Student: The target is a DUF3793 domain-containing protein from Desulfosporosinus, possibly just one domain of it. Its site is a broad surface of helices, strands and loops, with hydrophobic patches among charged residues.

Target sequence: MPEQLYLNDIEHLEELVAWAMNAASQDKKLFLIESLAPLVLGKKPSVLLNVFFENPEEWETFKKLLFQHNALQIRVIRKLNGRLQVMFYHRHLLDSVLRQDPILAFLKALSYPETYSLDNYLCFLQQKIISLEFPDEIGVFLGYPLKDVLGFMGLLPLPYIRTQGWRIYGDEKLSNEIYESCRQARNTMKIIAQKIVLWPPK

Starting minibinder, 86 residues: SEAVEAAIDALADEELDILRRRLFSGRSGAGFFGPEPSSASDELRRELYGFDDDDDDEDNPAREPMRRSVSARNLREFARVLVALQ

Modelled complex:
């Protein structure tokens, strides 16, 4: 049900923002929700963040709120300097991105498993991150254009245009659309927060 | 096209080795998210790059064997992608 899913995404974001605004260390939690807004609203397939809550109960509460939406999942990559490095992802959206033939061919050329599954590919990415090998391909998992990743790697002879969230190469149209989509998602989160300040729930 | 497929199939081992070396050149993916003009982008970069500084120069021996195991078939399929995107 596309209409119900859209309404569920907005309501889900509203619940996360409301939780953040009533929690200790409000600024950190609002930044976390802002960073996740493109994912929650279906504009990015994944987001990679380092997460720290001084109160472990708040982390558990946050996860319960996040998982009210059935498609959102997490993968704890590692613990680093007292923080958890966590990939937050939309199971179906990330799966559809990674199944695109050009992206699969690219990842297989980087030694990813011959048999695709989302879990296998996330496990392989995780192993690269843990081995202190920062993967050049990570932009594809995060929903950035393949052309920009390949331009950055020097595998396509595309001119560097500018950095706006990431390094943009060649034709700007798709990259601008993705940037604007994410910016609008974060702005929606800020509007929700402003609404709650002006009209606090009972 | 058929001409592109024939050219891809005709790639010699030397040409595939060049492609393999480019794929595993060892550059950091972190540079993909270069600086933005706002403090919000600085926070995002720090969150994305949250690795311990003590480990930044260590080589990973597993990378070298994994790079060498990539099949010619997979390299040819990726070469088709590069041609198609040009």
């Amino acid at each position: 049900m596309p209409e119900q899913l859209y309404l569920n995404d907005i309501e889900h974001l509203e619940e996360l923002v409301a939780w953040a605004m009533n929690a200790a260390s409000q600024d950190k939690k609002l930044f976390l929700i802002e960073s996740l807004a493109p994912l929650v609203l279906g504009k990015k397939p994944s987001v990679l963040l380092n997460v720290f809550f001084e109160n472990p109960e708040e982390w558990e509460t946050f996860k319960k709120l996040l998982f009210q939406h059935n498609a959102l999942q997490i993968r704890v990559i590692r613990k680093l300097n007292g923080r958890l490095q966590v990939m937050f992802y939309h199971r179906h959206l990330l799966d559809s991105v990674l199944r695109q033939d050009p992206i699969l061919a690219f990842l297989k050329a980087l030694s990813y498993p011959e048999t695709y599954s989302l879990d296998n590919y996330l496990c392989f990415l995780q192993q690269k991150i843990i081995s202190l090998e920062f993967p050049d391909e990570i932009g594809v998992f995060l929903g950035y254009p393949l052309k920009d990743v390949l331009g950055f790697m020097g595998l396509l002879p595309l001119p560097y245009i500018r950095t706006q969230g990431w390094r943009i190469y060649g034709d700007e149209k798709l990259s601008n659309e993705i940037y604007e989509s994410c910016r609008q998602a974060r702005n929606t989160m800020k509007i929700i927060a402003q609404k709650i300040v002006l009209w606090p729930p009972k | 096209s058929e001409a592109v497929e024939a050219a891809i199939d005709a790639l010699a081992d030397e040409e595939l080795d060049i492609l393999r070396r480019r794929l595993f050149s060892g550059r950091s993916g972190a540079g993909f998210f270069g600086p933005e003009p706002s403090s919000a982008s600085d926070e995002l970069r720090r969150e994305l790059y949250g690795f311990d500084d003590d480990d930044d120069d260590e080589d990973n021996p597993a990378r070298e064997p994994m790079r060498r195991s990539v099949s010619a078939r997979n390299l040819r399929e990726f070469a088709r992608v590069l041609v198609a995107l040009q």

Tutor: All structures and binding effects here are model predictions, not laboratory measurements. Mutated residues are the binder's, and the partners they touch are the target's.

Student: Take Glu36→Lys + Glu43→Lys + Arg46→Thr. Glu36 grazes Gly165, Arg46 grazes Asn50, and Glu43 has no steady partner.

Tutor: Predicted binding is essentially unchanged. None of the replacements holds a contact, so these charges probably matter little here. The start remains the parent sequence, which changes only when a design beats it.

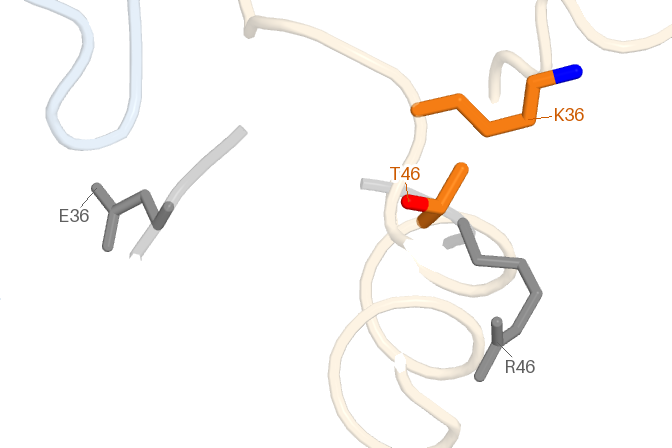
Glu36→Lys and Arg46→Thr, with old side chains gray and new ones orange; target residues, blue elsewhere, are too distant to draw. Each close-up shows one of several predicted models, with close polar atoms joined by dashes; the discussion ignores those that don't recur across predictions.

Student: And Glu36→Ile + Glu43→Ala + Leu75→Ser? Leu75 only brushes Ala109.

Tutor: Predicted binding is far weaker, with no reliable placement of the binder. The sparse original contacts don't explain this; perhaps Leu75 supports the binder's fold.

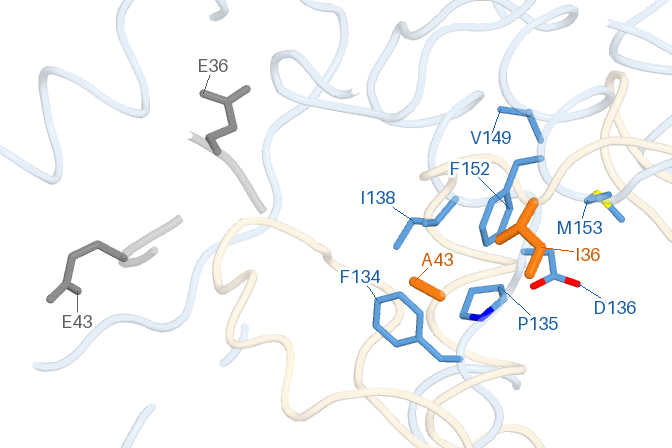
Glu36→Ile and Glu43→Ala overlaid on the parent's pose, with target residues including Phe134, Asp136 and Phe152.

Student: What about Leu48→Phe + Tyr49→Phe + Asp52→Glu? Tyr49 rests on Phe134, while Leu48 skims the target's own Leu48, and Asp52 skims Leu80 and Asn81.

Tutor: Predicted binding is stronger, making this the parent sequence. Phe48 lies against Lys28, Phe31 and Leu32 and pairs backbones with Asn50. Phe49 shifts to Phe31, Ser35 and Leu49, and Glu52 meets Phe134. Two rings covering a largely hydrophobic patch plausibly help, though no mutation is isolated.

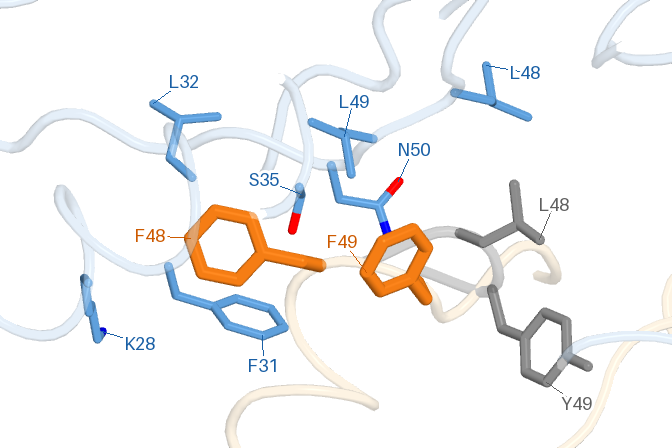
Leu48→Phe and Tyr49→Phe beside target Lys28, Phe31, Leu32, Ser35 and Leu49.

Student: Next is Phe51→Trp + Met66→Leu + Leu85→Tyr. Phe51 touches Leu48, Phe134 and Arg78; Met66 touches Phe124; Leu85 touches Leu146 and Leu156.

Tutor: Predicted binding stays about level. Trp51 keeps its hydrophobic partners, Leu66 adds Ser111, and Tyr85 adds Lys147 and Leu150. Positions 51 and 85 seem to have room for larger rings, without evident benefit.

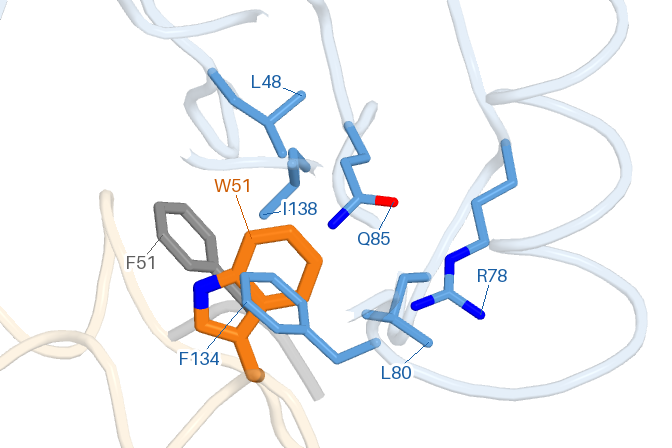
Phe51→Trp near target Leu48, Arg78 and Phe134.

Student: How does Gly26→Arg + Met66→Leu + Arg67→Ala fare? Of these, only Met66 has a steady partner, Phe124.

Tutor: Predicted binding is improved, and this becomes the parent sequence. Arg26 forms a salt bridge with Glu133, Leu66 contacts Ser111 and hydrogen-bonds to it through its backbone, and binder Asn60 bonds to the backbone of Ser131 and Leu132. These polar links may together steady the binder.

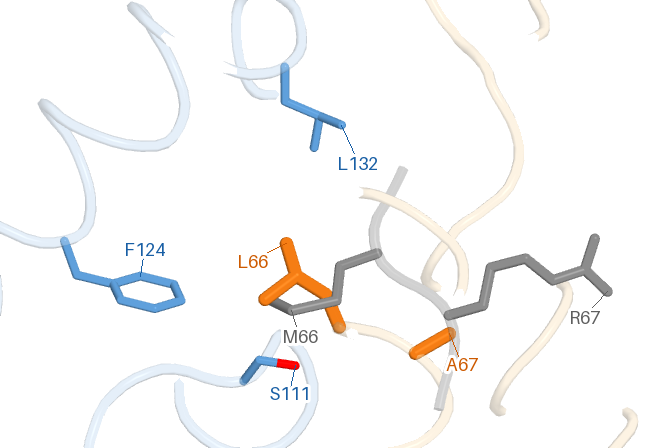
Met66→Leu and Arg67→Ala near target Ser111, Phe124 and Leu132.

Student: Consider Leu23→His + Ser28→Thr + Arg63→Met. Leu23 nestles among Phe106, Ala109, Leu110 and Leu155, Ser28 grazes Asp136 and Phe152, and Arg63 pairs with Glu133.

Tutor: Here predicted binding is much weaker. His23 keeps only Leu110 and Leu155, and Met63 trades the salt bridge for contact with Leu132. A polar ring probably suits that greasy pocket poorly, and the lost charge may add to the cost.

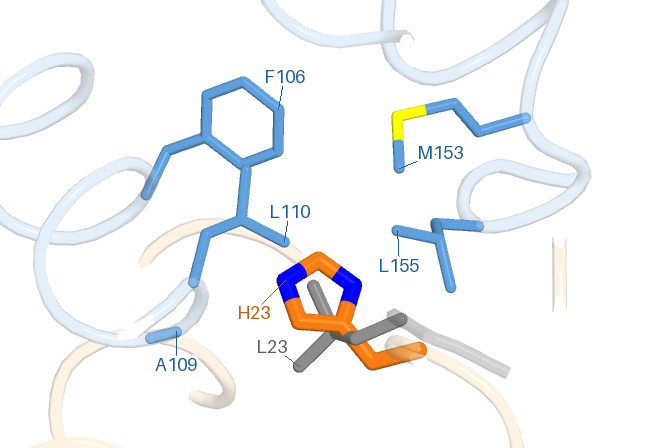
Leu23→His among target Phe106, Ala109, Leu110 and Leu155.

Student: And Leu23→Phe + Phe32→Trp + Asn60→Lys? Phe32 sits among Gly139, Tyr144, Asp148, Val149, Phe152 and Trp166, and Asn60 holds Ser131 and Leu132.

Tutor: Predicted binding is greatly reduced. Phe23 loses Phe106, Trp32 keeps most partners and bonds to the Asp136 backbone, and Lys60 gives up its hydrogen bonds and approaches the positive Arg78. Crowding or repulsion could be responsible.

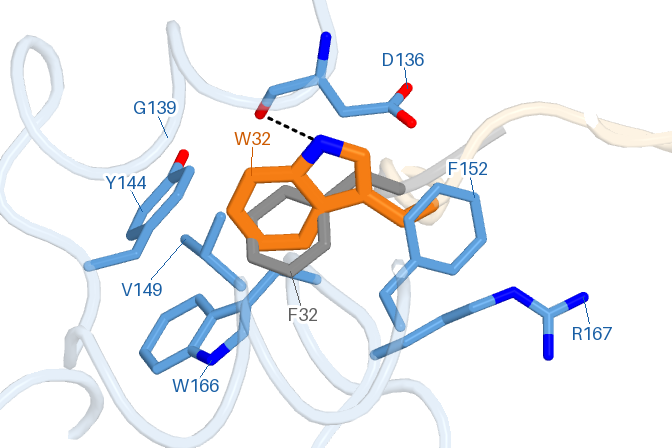
Phe32→Trp among target Asp136, Tyr144, Val149, Phe152 and Trp166.

Student: What of Arg27→Leu + Phe51→Trp + Phe78→Thr? Arg27 salt-bridges Asp136 and bonds to the Met153 backbone, Phe51 lies on Leu48 and Phe134, and Phe78 covers Phe106, Ala109, Leu150 and Leu155.

Tutor: Predicted binding is far weaker, and the binder's position becomes uncertain. Since Trp51 is tolerated earlier, suspicion falls on losing the arginine's charge, the large ring at 78, or both.

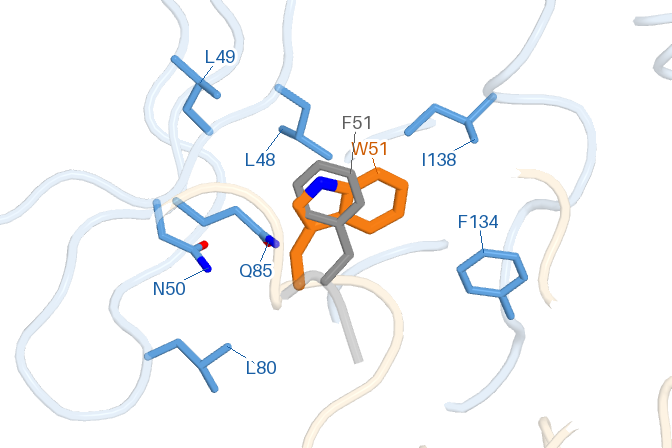
Phe51→Trp near target Leu48, Phe134 and Ile138.

Student: Then Pro37→Ala + Leu82→Phe + Leu85→Glu? Pro37 brushes Gln164 and Tyr179, Leu82 touches Leu155 and Leu156, and Leu85 touches Leu146 and Leu156.

Tutor: This design's predicted binding is sharply reduced. Ala37 has no steady partner, Phe82 keeps both leucines, and Glu85 loses Leu146. A charge on this leucine-rich surface is a likely cost.

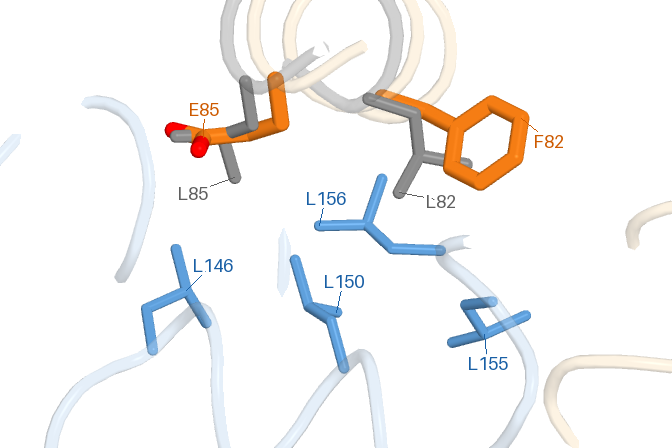
Leu82→Phe and Leu85→Glu facing target Leu146, Leu150, Leu155 and Leu156.

Student: How about Phe48→Leu + Asn74→His + Leu85→Ala? Phe48 covers Phe31 and Leu32, Asn74 touches Lys108 and bonds to Glu114, and Leu85 spans its two leucines.

Tutor: Predicted binding is weaker. Leu48 and His74 preserve those contacts, but Ala85 no longer reaches Leu146. Smaller side chains at 48 and 85 probably bury less hydrophobic surface.

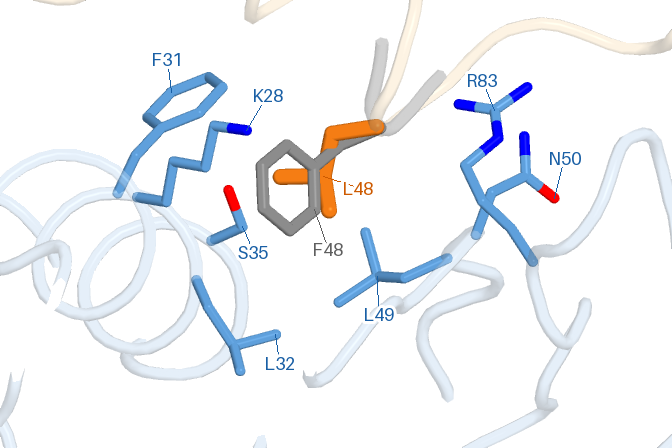
Phe48→Leu beside target Phe31, Leu32, Leu49 and Asn50.

Student: Take Arg26→Ile + Phe33→Val + Phe49→His. Arg26 pairs with Glu133; Phe33 lies on Ile138, Leu142 and Tyr144; Phe49 on Phe31, Ser35 and Leu49.

Tutor: The result is reduced predicted binding. The salt bridge goes, and Val33 only skims the surface, although His49 stays in place and hydrogen-bonds to Ser35. Valine may be too short to fill the space at 33.

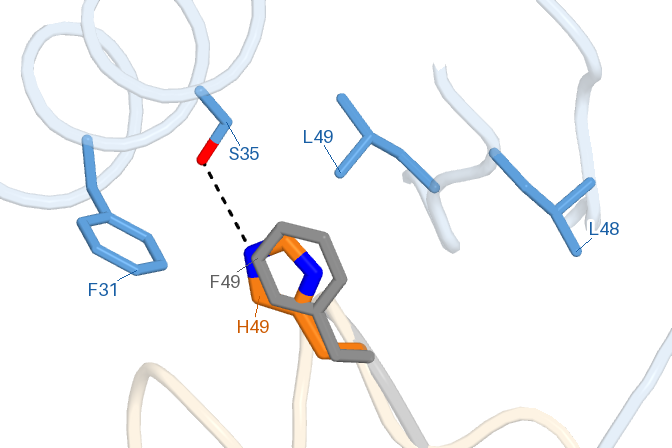
Phe49→His beside target Phe31, Ser35 and Leu49.

Student: And Ser25→Arg + Pro65→Ala + Asn74→Asp? Ser25 grazes Asp136, Pro65 has no lasting contact, and Asn74 meets Lys108 and Glu114.

Tutor: Predicted binding is virtually unchanged. Arg25 and Ala65 contribute little contact. Asp74 still touches Lys108, whose positive charge may offset the repulsion from Glu114.

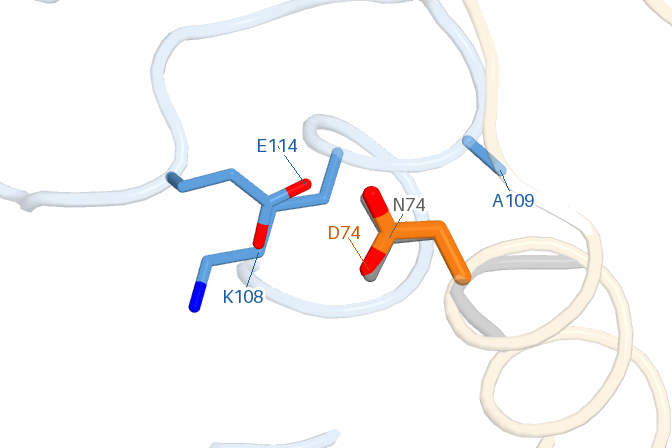
Asn74→Asp near target Lys108, Ala109 and Glu114.

Student: What happens with Arg26→Gly + Ser41→Pro + Ala67→Arg? Arg26 has its Glu133 bridge, Ala67 brushes Ser111, and Ser41 has no steady partner.

Tutor: Predicted binding is about the same. The bridge disappears, while Pro41 and Arg67 gain nothing. Arg26 therefore looks dispensable, and cannot simply be credited with the earlier gain.

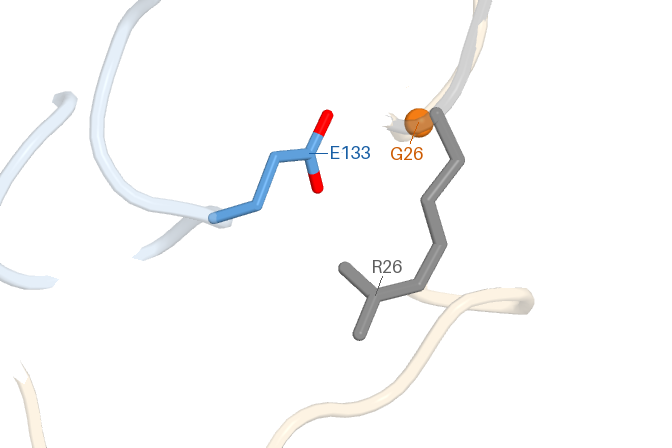
Arg26→Gly near target Glu133.

Student: Now Ala30→Ser + Phe48→Met + Leu82→Val. Ala30 rests on Phe134, Phe48 on Phe31 and Leu32, and Leu82 on Leu155 and Leu156.

Tutor: Predicted binding comes out weaker. Met48 keeps its partners, but Ser30 and Val82 hardly reach theirs, and binder Gly29 loses its bonds to Phe134 and Asp136. Looser packing is a plausible cause.

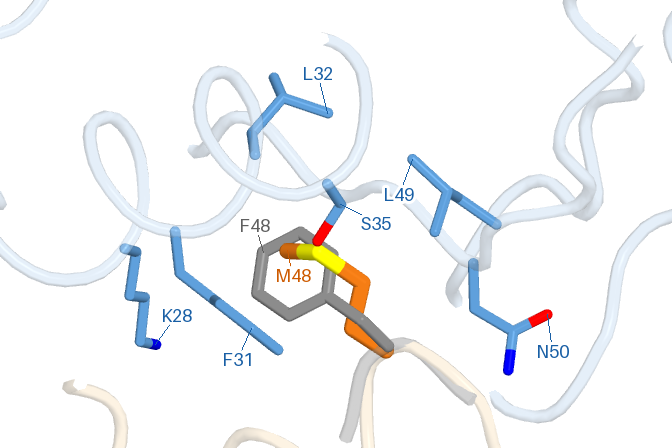
Phe48→Met beside target Phe31, Leu32 and Leu49.

Student: What about Leu23→Ile + Phe33→Tyr + Arg45→Tyr? Leu23 and Phe33 occupy their hydrophobic pockets, and Arg45 grazes Phe31.

Tutor: Predicted binding is much reduced. Ile23 loses Phe106 and Ala109, Tyr33 loses Ile138, and Tyr45 merely brushes Phe134. The pockets may be sensitive to shape, down to a moved branch or an added hydroxyl.

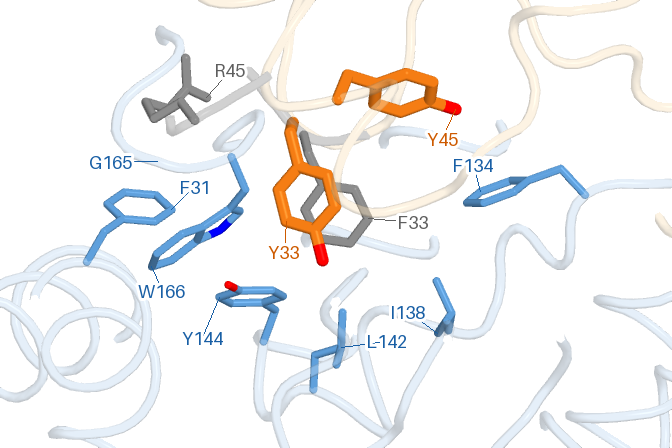
Phe33→Tyr and Arg45→Tyr with target Phe31, Phe134, Ile138, Leu142 and Tyr144.

Student: And Gly31→Lys + Asp53→Asn + Phe78→Trp? Gly31 skims Phe152 and Arg167, Asp53 skims Leu80, and Phe78 covers Phe106, Ala109, Leu150 and Leu155.

Tutor: Predicted binding is effectively unchanged. Lys31 and Asn53 stay peripheral, and Trp78 keeps the same partners, so that patch apparently accepts either ring. Binder Gly29 again loses its bonds, suggesting they are not essential.

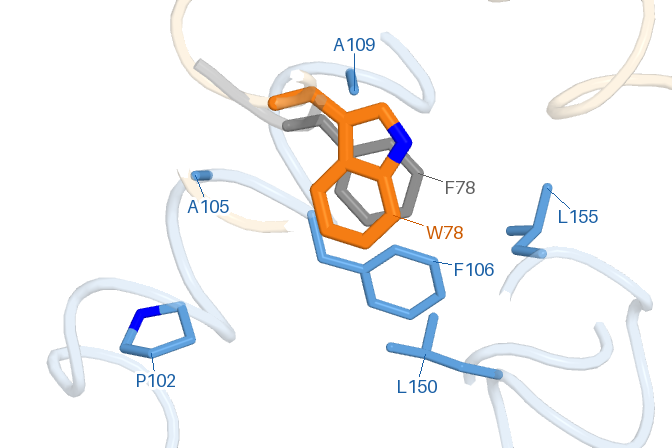
Phe78→Trp against target Phe106, Ala109, Leu150 and Leu155.

Student: Consider Ser25→Leu + Glu36→Ile + Asn60→Gln. Ser25 grazes Asp136, Glu36 now touches Gly165 and salt-bridges Arg186, and Asn60 holds Ser131 and Leu132.

Tutor: Predicted binding is weaker. Leu25 stays marginal, and neither Ile36 nor Gln60 holds a contact. Isoleucine cannot pair with arginine, and glutamine may be too long for asparagine's hydrogen bonds.

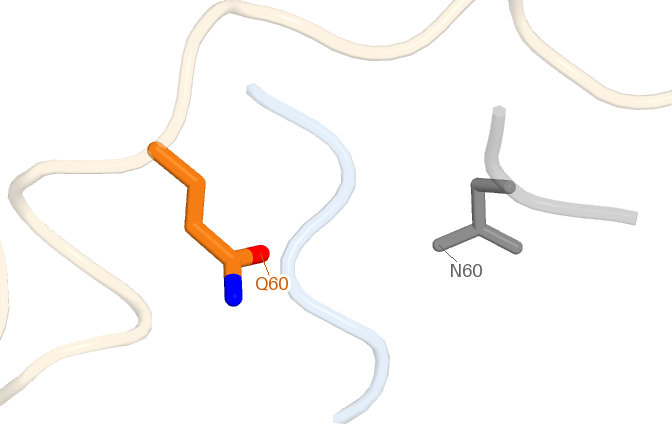
Asn60→Gln, with the old binder overlaid on the new pose and no target residue near enough to draw.

Student: Which design is best overall?

Tutor: The one carrying Gly26→Arg + Leu48→Phe + Tyr49→Phe + Asp52→Glu + Met66→Leu + Arg67→Ala. Its predicted binding is far stronger than the start's, with a confidently modelled interface.

Its sequence: SEAVEAAIDALADEELDILRRRLFSRRSGAGFFGPEPSSASDELRREFFGFEDDDDDEDNPAREPLARSVSARNLREFARVLVALQ

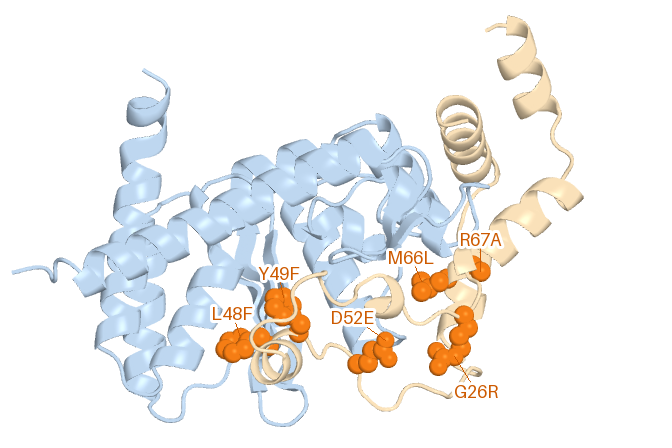
The whole final complex, target pale blue and binder pale orange, with side chains that differ from the start as orange spheres.

Student: So what does this target want from a binder?

Tutor: The predictions favor well-fitted hydrophobic side chains across several patches, though grouped mutations leave individual roles uncertain. On the binder, that means leucine at 23, phenylalanine at 32 and 33 around target Tyr144, and phenylalanine at 48 and 49 over target Phe31. Positions 51 and 78 take phenylalanine or tryptophan, 82 suits leucine, and 85 takes leucine or tyrosine.

Among polar contacts, they favor binder Arg27, Glu36 and Arg63 opposite target Asp136, Arg186 and Glu133, and binder Asn60 against the target's backbone. Avoid reshaping the side chains at 23 and 33, shrinking the hydrophobic anchors, placing a charge at 85, or bringing a positive residue near target Arg78.